# Nanobody recognition of a DUF5675 domain-containing protein

The target is a DUF5675 domain-containing protein from Bacteroidota.

Target sequence, possibly a single domain: MELELTRTVKTNTSTIGELKINGVFECFILEDRDRGLKQSMTISELTELKVRTRTAIPSGRYEIVISFSQRFQKMLPLLLNVPAFEGIRIHPGNTDADTEGCLLPGKNKAPDMVTNSRVAFKTLFEKIQVAMQREKLFITIS

Starting nanobody, numbered sequentially like the target: EVQLVESGGGLVQAGGSLRLSCVASGIISSLDIMAWYRQPPGNERDWVATIYRTFTYYADSVKGRFTVSRDNAKNTLYLQMNSLEPEDTATYYCWDQFEEIWGQGTLVTVSS

Computed backbone of the complex, before any changes:
């Protein structure tokens, strides 16, 4: 299953993108500010650009797994091997204050936020759970 | 509709064991992720253990003493509780993550 996140609305505070599953629109994704990080950069280059807790993860392609989150005390999607970042998940949240580098799904978008994040997440997570029974999942962020 | 019914609670002395059961009714099995929580008297509900397929996860306070398991043929989730301590006294709840559904709970009382 291929998830494609296209970052479309970028502000000094946040980034909102459009998530597609196999080419079909699924939901919006809220992230922290896009500071131009790329997966191909070295850790030193990434560290120079990163502002802690306020930076969207590098653009690139990441495998997704489902793992247990001690913070949320539930099973959540996790992006693997995100350079210069740890614990990057997809989880509910409506504002940039909730992101800390994570990907926050929403049914609708508004300035620096998404809405109905719990509904969007439930739908997305159901699709991820079903697909992972048969195949690996990847997200490409551009 | 899916419903969860816990059983197996009771009074046990410290050091004892109990096995809790949670039977899911309703055949729709998006029950891949199920968990046990507990609510001590006068406190908030705390996470105890989670099962996801063959993977199990435990709160630090119960590691090595509690075992979560599942019988898919019976739609039943189990919690085997060994070496019980008075601090384990609580109402134990079964939870399904996908449907966000709780059971009614079963009371466990551990006397010293």
């Amino acid at each position: 299953m291929e998830l494609e996140l296209t970052r479309t609305v970028k502000t000094n505070t946040s980034t909102i993108g459009e998530l597609k599953i196999n080419g079909v629109f699924e939901c919006f994704i809220l992230e922290d500010r896009d500071r131009g990080l790329k997966q191909s950069m070295t850790i030193s280059e990434l560290t120079e650009l990163k502002v802690r807790t306020r930076t969207a993860i590098p653009s690139g392609r990441y495998e997704i797994v489902i793992s247990f989150s001690q913070r949320f005390q539930k099973m959540l999607p996790l992006l693997l091997n995100v350079p210069a970042f740890e614990g990057i998940r997809i989880h509910p949240g409506n504002t940039d204050a909730d992101t800390e580098g994570c990907l926050l799904p929403g049914k609708n978008k508004a300035p620096d936020m998404v809405t109905n994040s719990r509904v969007a997440f439930k739908t997305l997570f159901e699709k991820i759970q079903v697909a992972m029974q048969r195949e690996k999942l990847f997200i490409t962020i551009s | 509709e899916v419903q969860l019914v816990e059983s197996g609670g009771g009074l046990v002395q410290a050091g004892g064991s109990l096995r809790l059961s949670c039977v899911a009714s309703g055949i729709i099995s998006s029950l891949d992720i199920m968990a046990w929580y507990r609510q001590p008297p006068g406190n908030e509900r705390d996470w105890v253990a989670t099962i996801y397929r063959t993977f199990t996860y435990y709160a630090d306070s119960v590691k090595g003493r509690f075992t979560v398991s599942r019988d898919n043929a019976k739609n039943t989730l189990y919690l085997q509780m060994n070496s019980l301590e008075p601090e384990d006294t609580a109402t134990y709840y079964c939870w399904d993550q996908f449907e966000e559904i709780w059971g009614q709970g079963t009371l466990v009382t551990v006397s010293s």

All structures here are modeled, so every effect on binding is a prediction rather than a measurement.

## Contacts around target Met75

The first mutant carries p.Ile33Leu in the binder's CDR1, and predicted affinity falls. Ile33 rests against target Met75 and Phe125, whereas the leucine mutant cannot be placed reliably. The two side chains are equal in size, suggesting that shape matters in this setting.

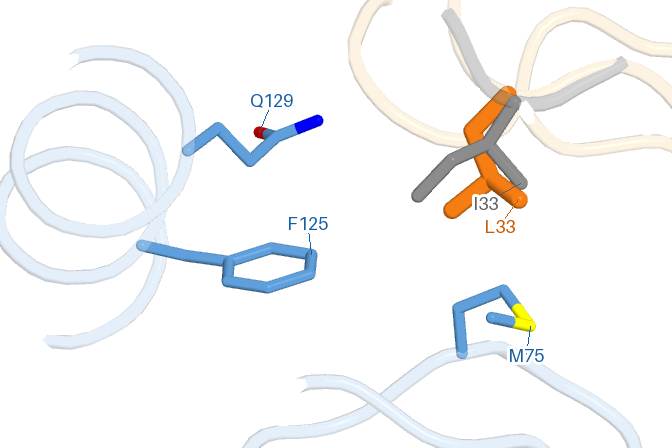
The p.Ile33Leu mutant is overlaid on the earlier pose, with the old side chain gray, the new one orange, and target Met75, Phe125 and Gln129 blue. Only one of the repeated predictions is pictured each time, with dashes for its possible hydrogen bonds; the text counts only contacts that most of the models share.

In CDR2, p.Thr50Ser is predicted to weaken binding. Thr50 touches target Phe68 and Met75. Serine lacks a methyl group that may support this nonpolar contact, although the mutant's position is too uncertain to tell.

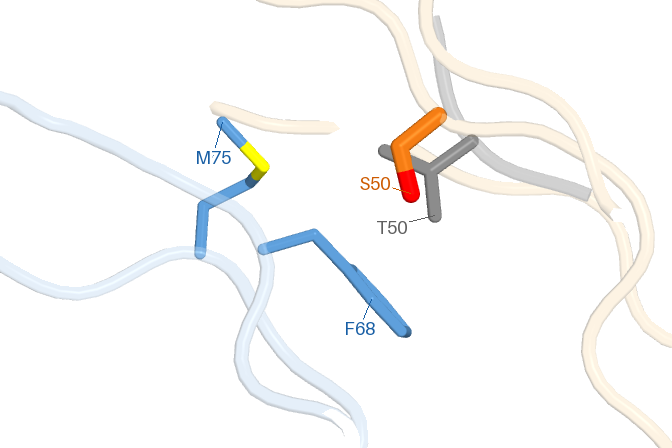
The change p.Thr50Ser is shown with target Phe68 and Met75.

The CDR3 mutant p.Gln97Leu comes out behind in the prediction. Gln97 lies against target Lys74 and Met75 and hydrogen-bonds to the Met75 backbone. A leucine side chain cannot form hydrogen bonds, which may be why no dependable complex emerges.

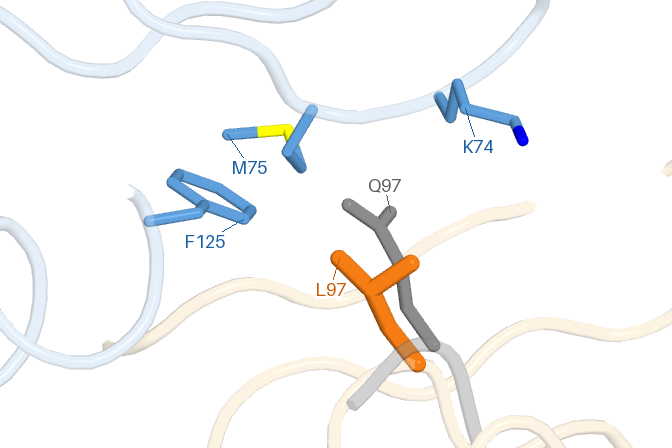
The p.Gln97Leu mutant is overlaid on the earlier pose beside target Lys74, Met75 and Phe125.

## CDR1 and the neighboring loops

With p.Asp32Ser, predicted affinity rises, making this the best design so far. Asp32 only grazes target Gln129 and Gln133, and serine makes no lasting contact. Elsewhere, the backbone of binder Leu31 gains a hydrogen bond to target Gln129, while binder Arg53 loses contact with Gln133. The benefit may therefore be indirect, arising from how the loop settles against the target helix.

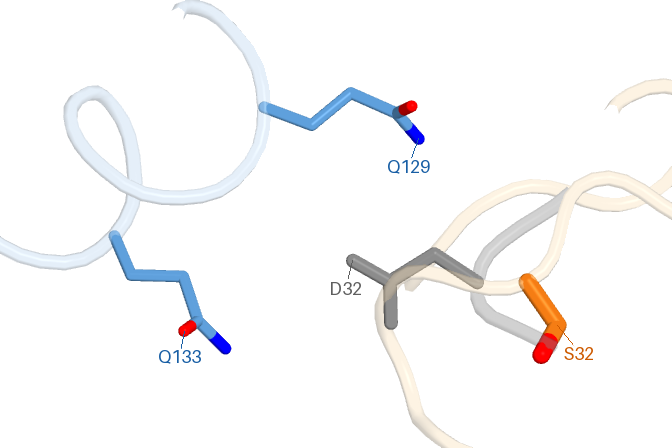
The change p.Asp32Ser is shown with target Gln129 and Gln133.

On this Ser32 background, p.Ile33Leu is predicted to weaken binding greatly. Isoleucine's contacts with target Met75 and Phe125 again give way to an uncertain arrangement, so Ser32 alone does not appear to accommodate leucine.

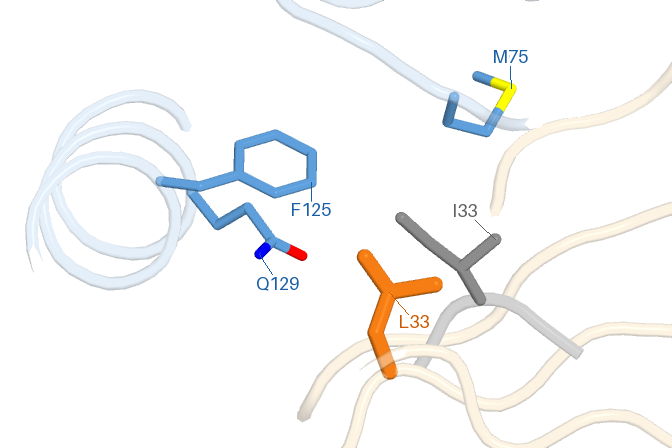
The change p.Ile33Leu appears beside target Met75, Phe125 and Gln129.

Combining p.Ile33Val with p.Tyr57Phe lowers predicted affinity. Valine shortens the side chain that meets target Met75 and Phe125, while phenylalanine removes the hydroxyl from a ring lying against target Phe68 and Met75. The mutant has no well-defined placement, and the two effects cannot be separated.

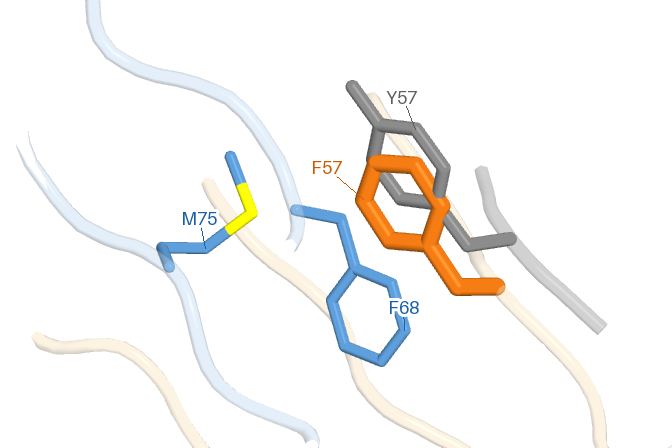
The change p.Tyr57Phe is shown with target Phe68 and Met75.

Predicted affinity falls sharply with p.Gln97Asn. Asparagine keeps the amide but is a methylene shorter, and the modeled complex is unreliable. Taken with the leucine result, this suggests that both reach and polarity matter where Gln97 meets target Lys74 and the Met75 backbone.

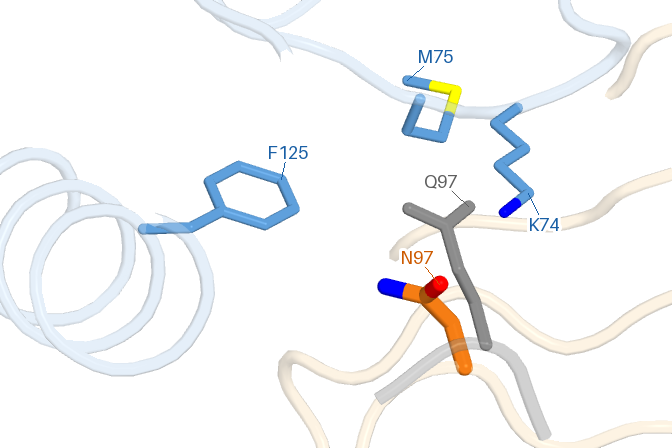
The p.Gln97Asn mutant is overlaid on the earlier pose beside target Lys74, Met75 and Phe125.

## The helical face, from target Arg118 to Gln133

The CDR3 change p.Glu100Trp is predicted to weaken binding. Glu100 forms a salt bridge with target Arg118, which a bulky, neutral indole cannot reproduce. Loss of that charge pair is a plausible cause, though where the tryptophan sits is unresolved.

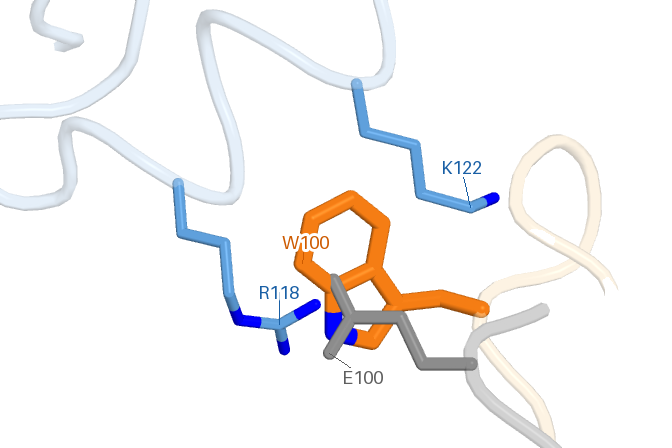
The change p.Glu100Trp appears with target Arg118 and Lys122.

The CDR1 mutant p.Leu31Ser comes out far behind in the prediction. Leu31 leans on target Gln133 and hydrogen-bonds through its backbone to Gln129. The mutant cannot be positioned with confidence, perhaps because the larger side chain is needed to steady that backbone.

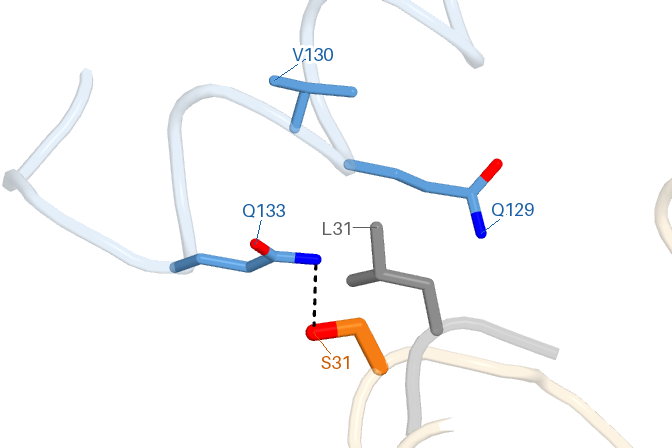
The change p.Leu31Ser is shown with target Gln129, Val130 and Gln133.

Together, p.Tyr52Ser and p.Arg53Gly in CDR2 are predicted to strengthen binding greatly, and both join Ser32 in the best design so far. Tyr52 lies against target Ile66 and Met75, whereas Ser52 hydrogen-bonds to target Gln129. Arg53 has no stable partner, and Gly53 only brushes target Gln129 and Gln133.

The surrounding contacts shift as well. Binder Thr54 gains backbone and side-chain hydrogen bonds to target Gln133, and binder Ile33 now reaches Gln129. Binder Leu31, Trp47 and Thr50 lose contact with target Gln133, Gln73 and Phe68, respectively. Smaller residues plausibly let CDR2 approach the helix and bond with its glutamines, but neither change can be credited alone.

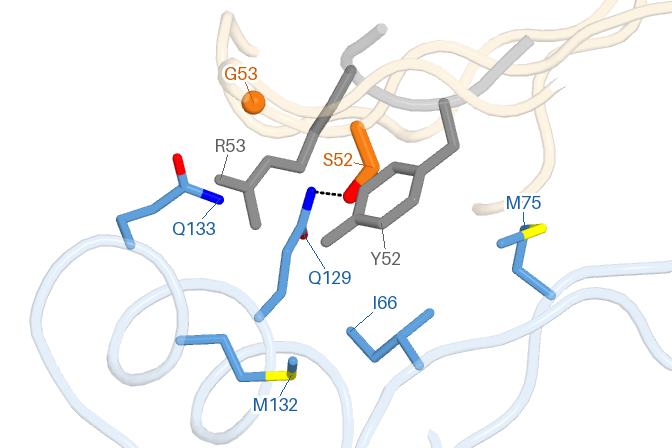
The changes p.Tyr52Ser and p.Arg53Gly appear with target Ile66, Met75, Gln129, Met132 and Gln133.

## Between the target's strands and helix

Against this new background, predicted affinity falls steeply with p.Ile33Thr. Isoleucine touches target Met75, Phe125 and Gln129. Threonine keeps Met75 and hydrogen-bonds to Gln129, but loses Phe125. The new bond apparently cannot compensate for reduced hydrophobic contact.

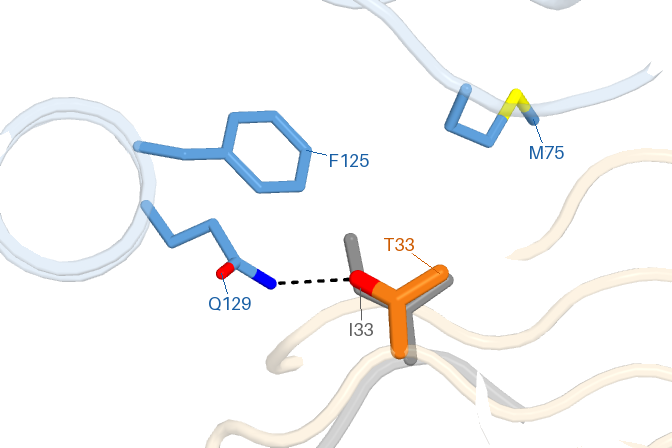
The change p.Ile33Thr is shown with target Met75, Phe125 and Gln129.

The CDR3 pair p.Gln97Tyr and p.Phe98Met comes out far behind in the prediction. Tyr97 retains the contact with target Lys74 and the bond to the Met75 backbone, and adds packing against Met75 and Phe125. However, Phe98 covers target Phe125, Glu126 and Gln129, while Met98 reaches only Glu126. Binder Ile33 also loses target Met75, and binder Thr54 loses a hydrogen bond to Gln133. These losses seem to outweigh the gains, though neither change is isolated.

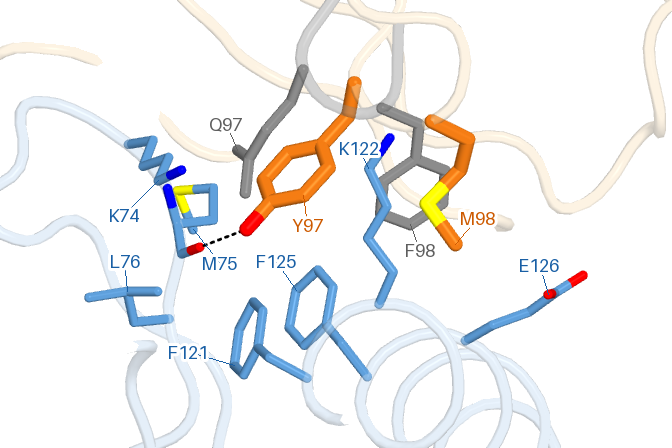
The changes p.Gln97Tyr and p.Phe98Met appear among target residues including Lys74, Met75, Phe125 and Glu126.

A large fall in predicted affinity follows p.Tyr57Asp. Tyr57 rests on target Met75, and the aspartate mutant yields no trustworthy arrangement. A short, charged side chain is probably a poor partner for nonpolar methionine.

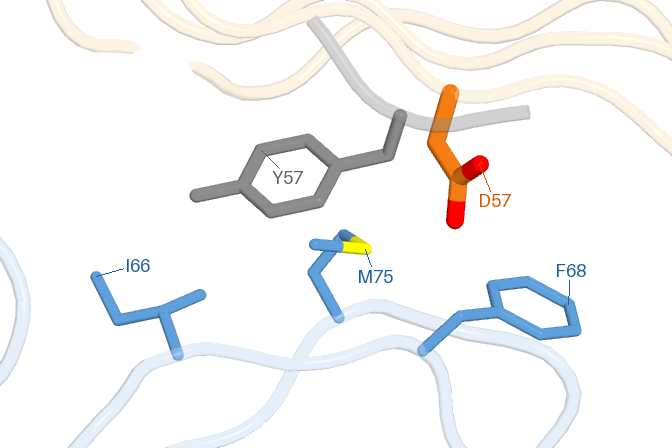
The change p.Tyr57Asp is shown with target Ile66, Phe68 and Met75.

Introduced alongside Ser32, Ser52 and Gly53, p.Ile33Leu comes out ahead in the prediction and enters the best design so far. Leucine keeps target Met75 and Phe125 but gives up Gln129, while binder Ser52 gains a backbone hydrogen bond to target Gln133. Since the same change lowers predicted affinity on both earlier backgrounds, the altered CDR2 may leave room for leucine's different branching.

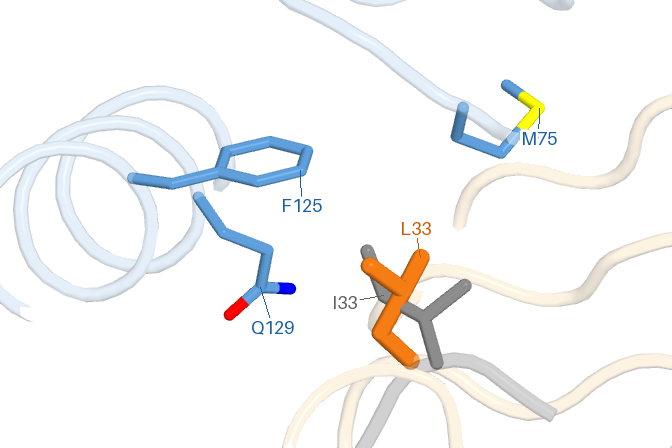
The change p.Ile33Leu is drawn with target Met75, Phe125 and Gln129.

The change p.Ser52Phe is predicted to weaken binding substantially. Serine's hydrogen bonds to target Gln129 and Gln133 are replaced by ring contacts with Ile66, Phe125 and Gln129, and binder Phe98 loses its contact with Gln129. In keeping with the earlier replacement of tyrosine, position 52 appears to suit a small polar residue better than an aromatic one.

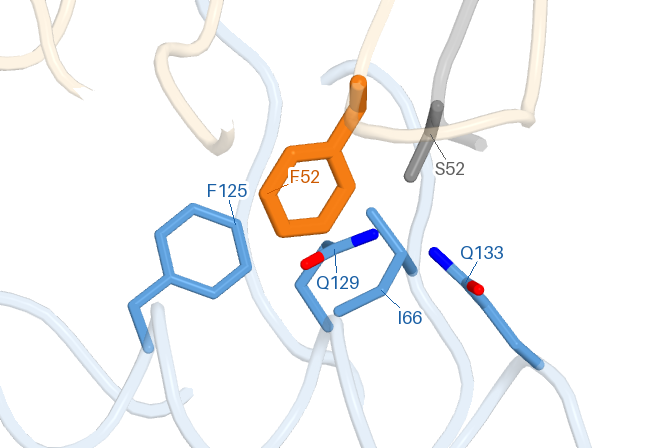
The change p.Ser52Phe appears with target Ile66, Phe125, Gln129 and Gln133.

## The interface as a whole

The best design overall carries p.Asp32Ser, p.Ile33Leu, p.Tyr52Ser and p.Arg53Gly. It comes out far ahead of the starting nanobody in the prediction, with a confidently modeled interface.

Final sequence: EVQLVESGGGLVQAGGSLRLSCVASGIISSLSLMAWYRQPPGNERDWVATISGTFTYYADSVKGRFTVSRDNAKNTLYLQMNSLEPEDTATYYCWDQFEEIWGQGTLVTVSS

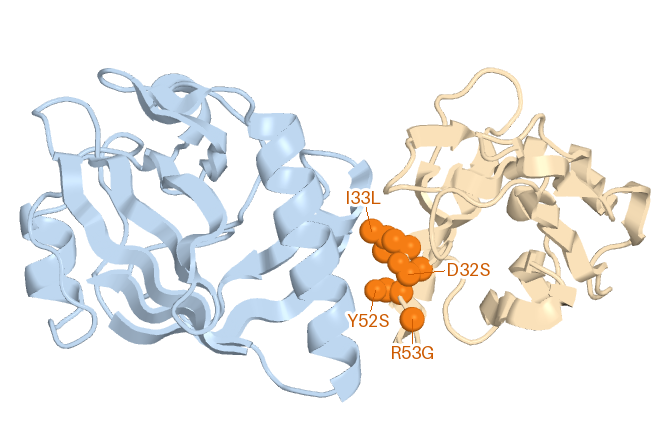
The final complex shows the target in pale blue and the binder in pale orange, with side chains that differ from the start as orange spheres.

The predictions favor a binder that surrounds target Met75 with nonpolar surface, supplied here by Leu33, Thr50 and Tyr57, with Leu33 also reaching target Phe125. Along the target's strands, binder Trp47 and Trp95 lie against Phe68 and Lys74, respectively, while binder Tyr37 and Gln97 hydrogen-bond to the backbones of Gln73 and Met75.

Facing the helix, the predictions favor small CDR2 residues, with Ser52 and Thr54 flanking Gly53 and bonding to the target's glutamines, Gln129 and Gln133. Binder Phe55 provides aromatic cover for target Met132 and Gln133, binder Phe98 does so for Phe125, Glu126 and Gln129, and the binder's acidic Glu100 pairs with target Arg118.

In the binder, the predictions disfavor polar threonine at 33, serine at 31 or 50, an aromatic ring at 52, aspartate at 57, leucine or asparagine at 97, and tryptophan at 100. The preferred hydrophobic shape at position 33 depends on CDR2, so the two are best chosen together.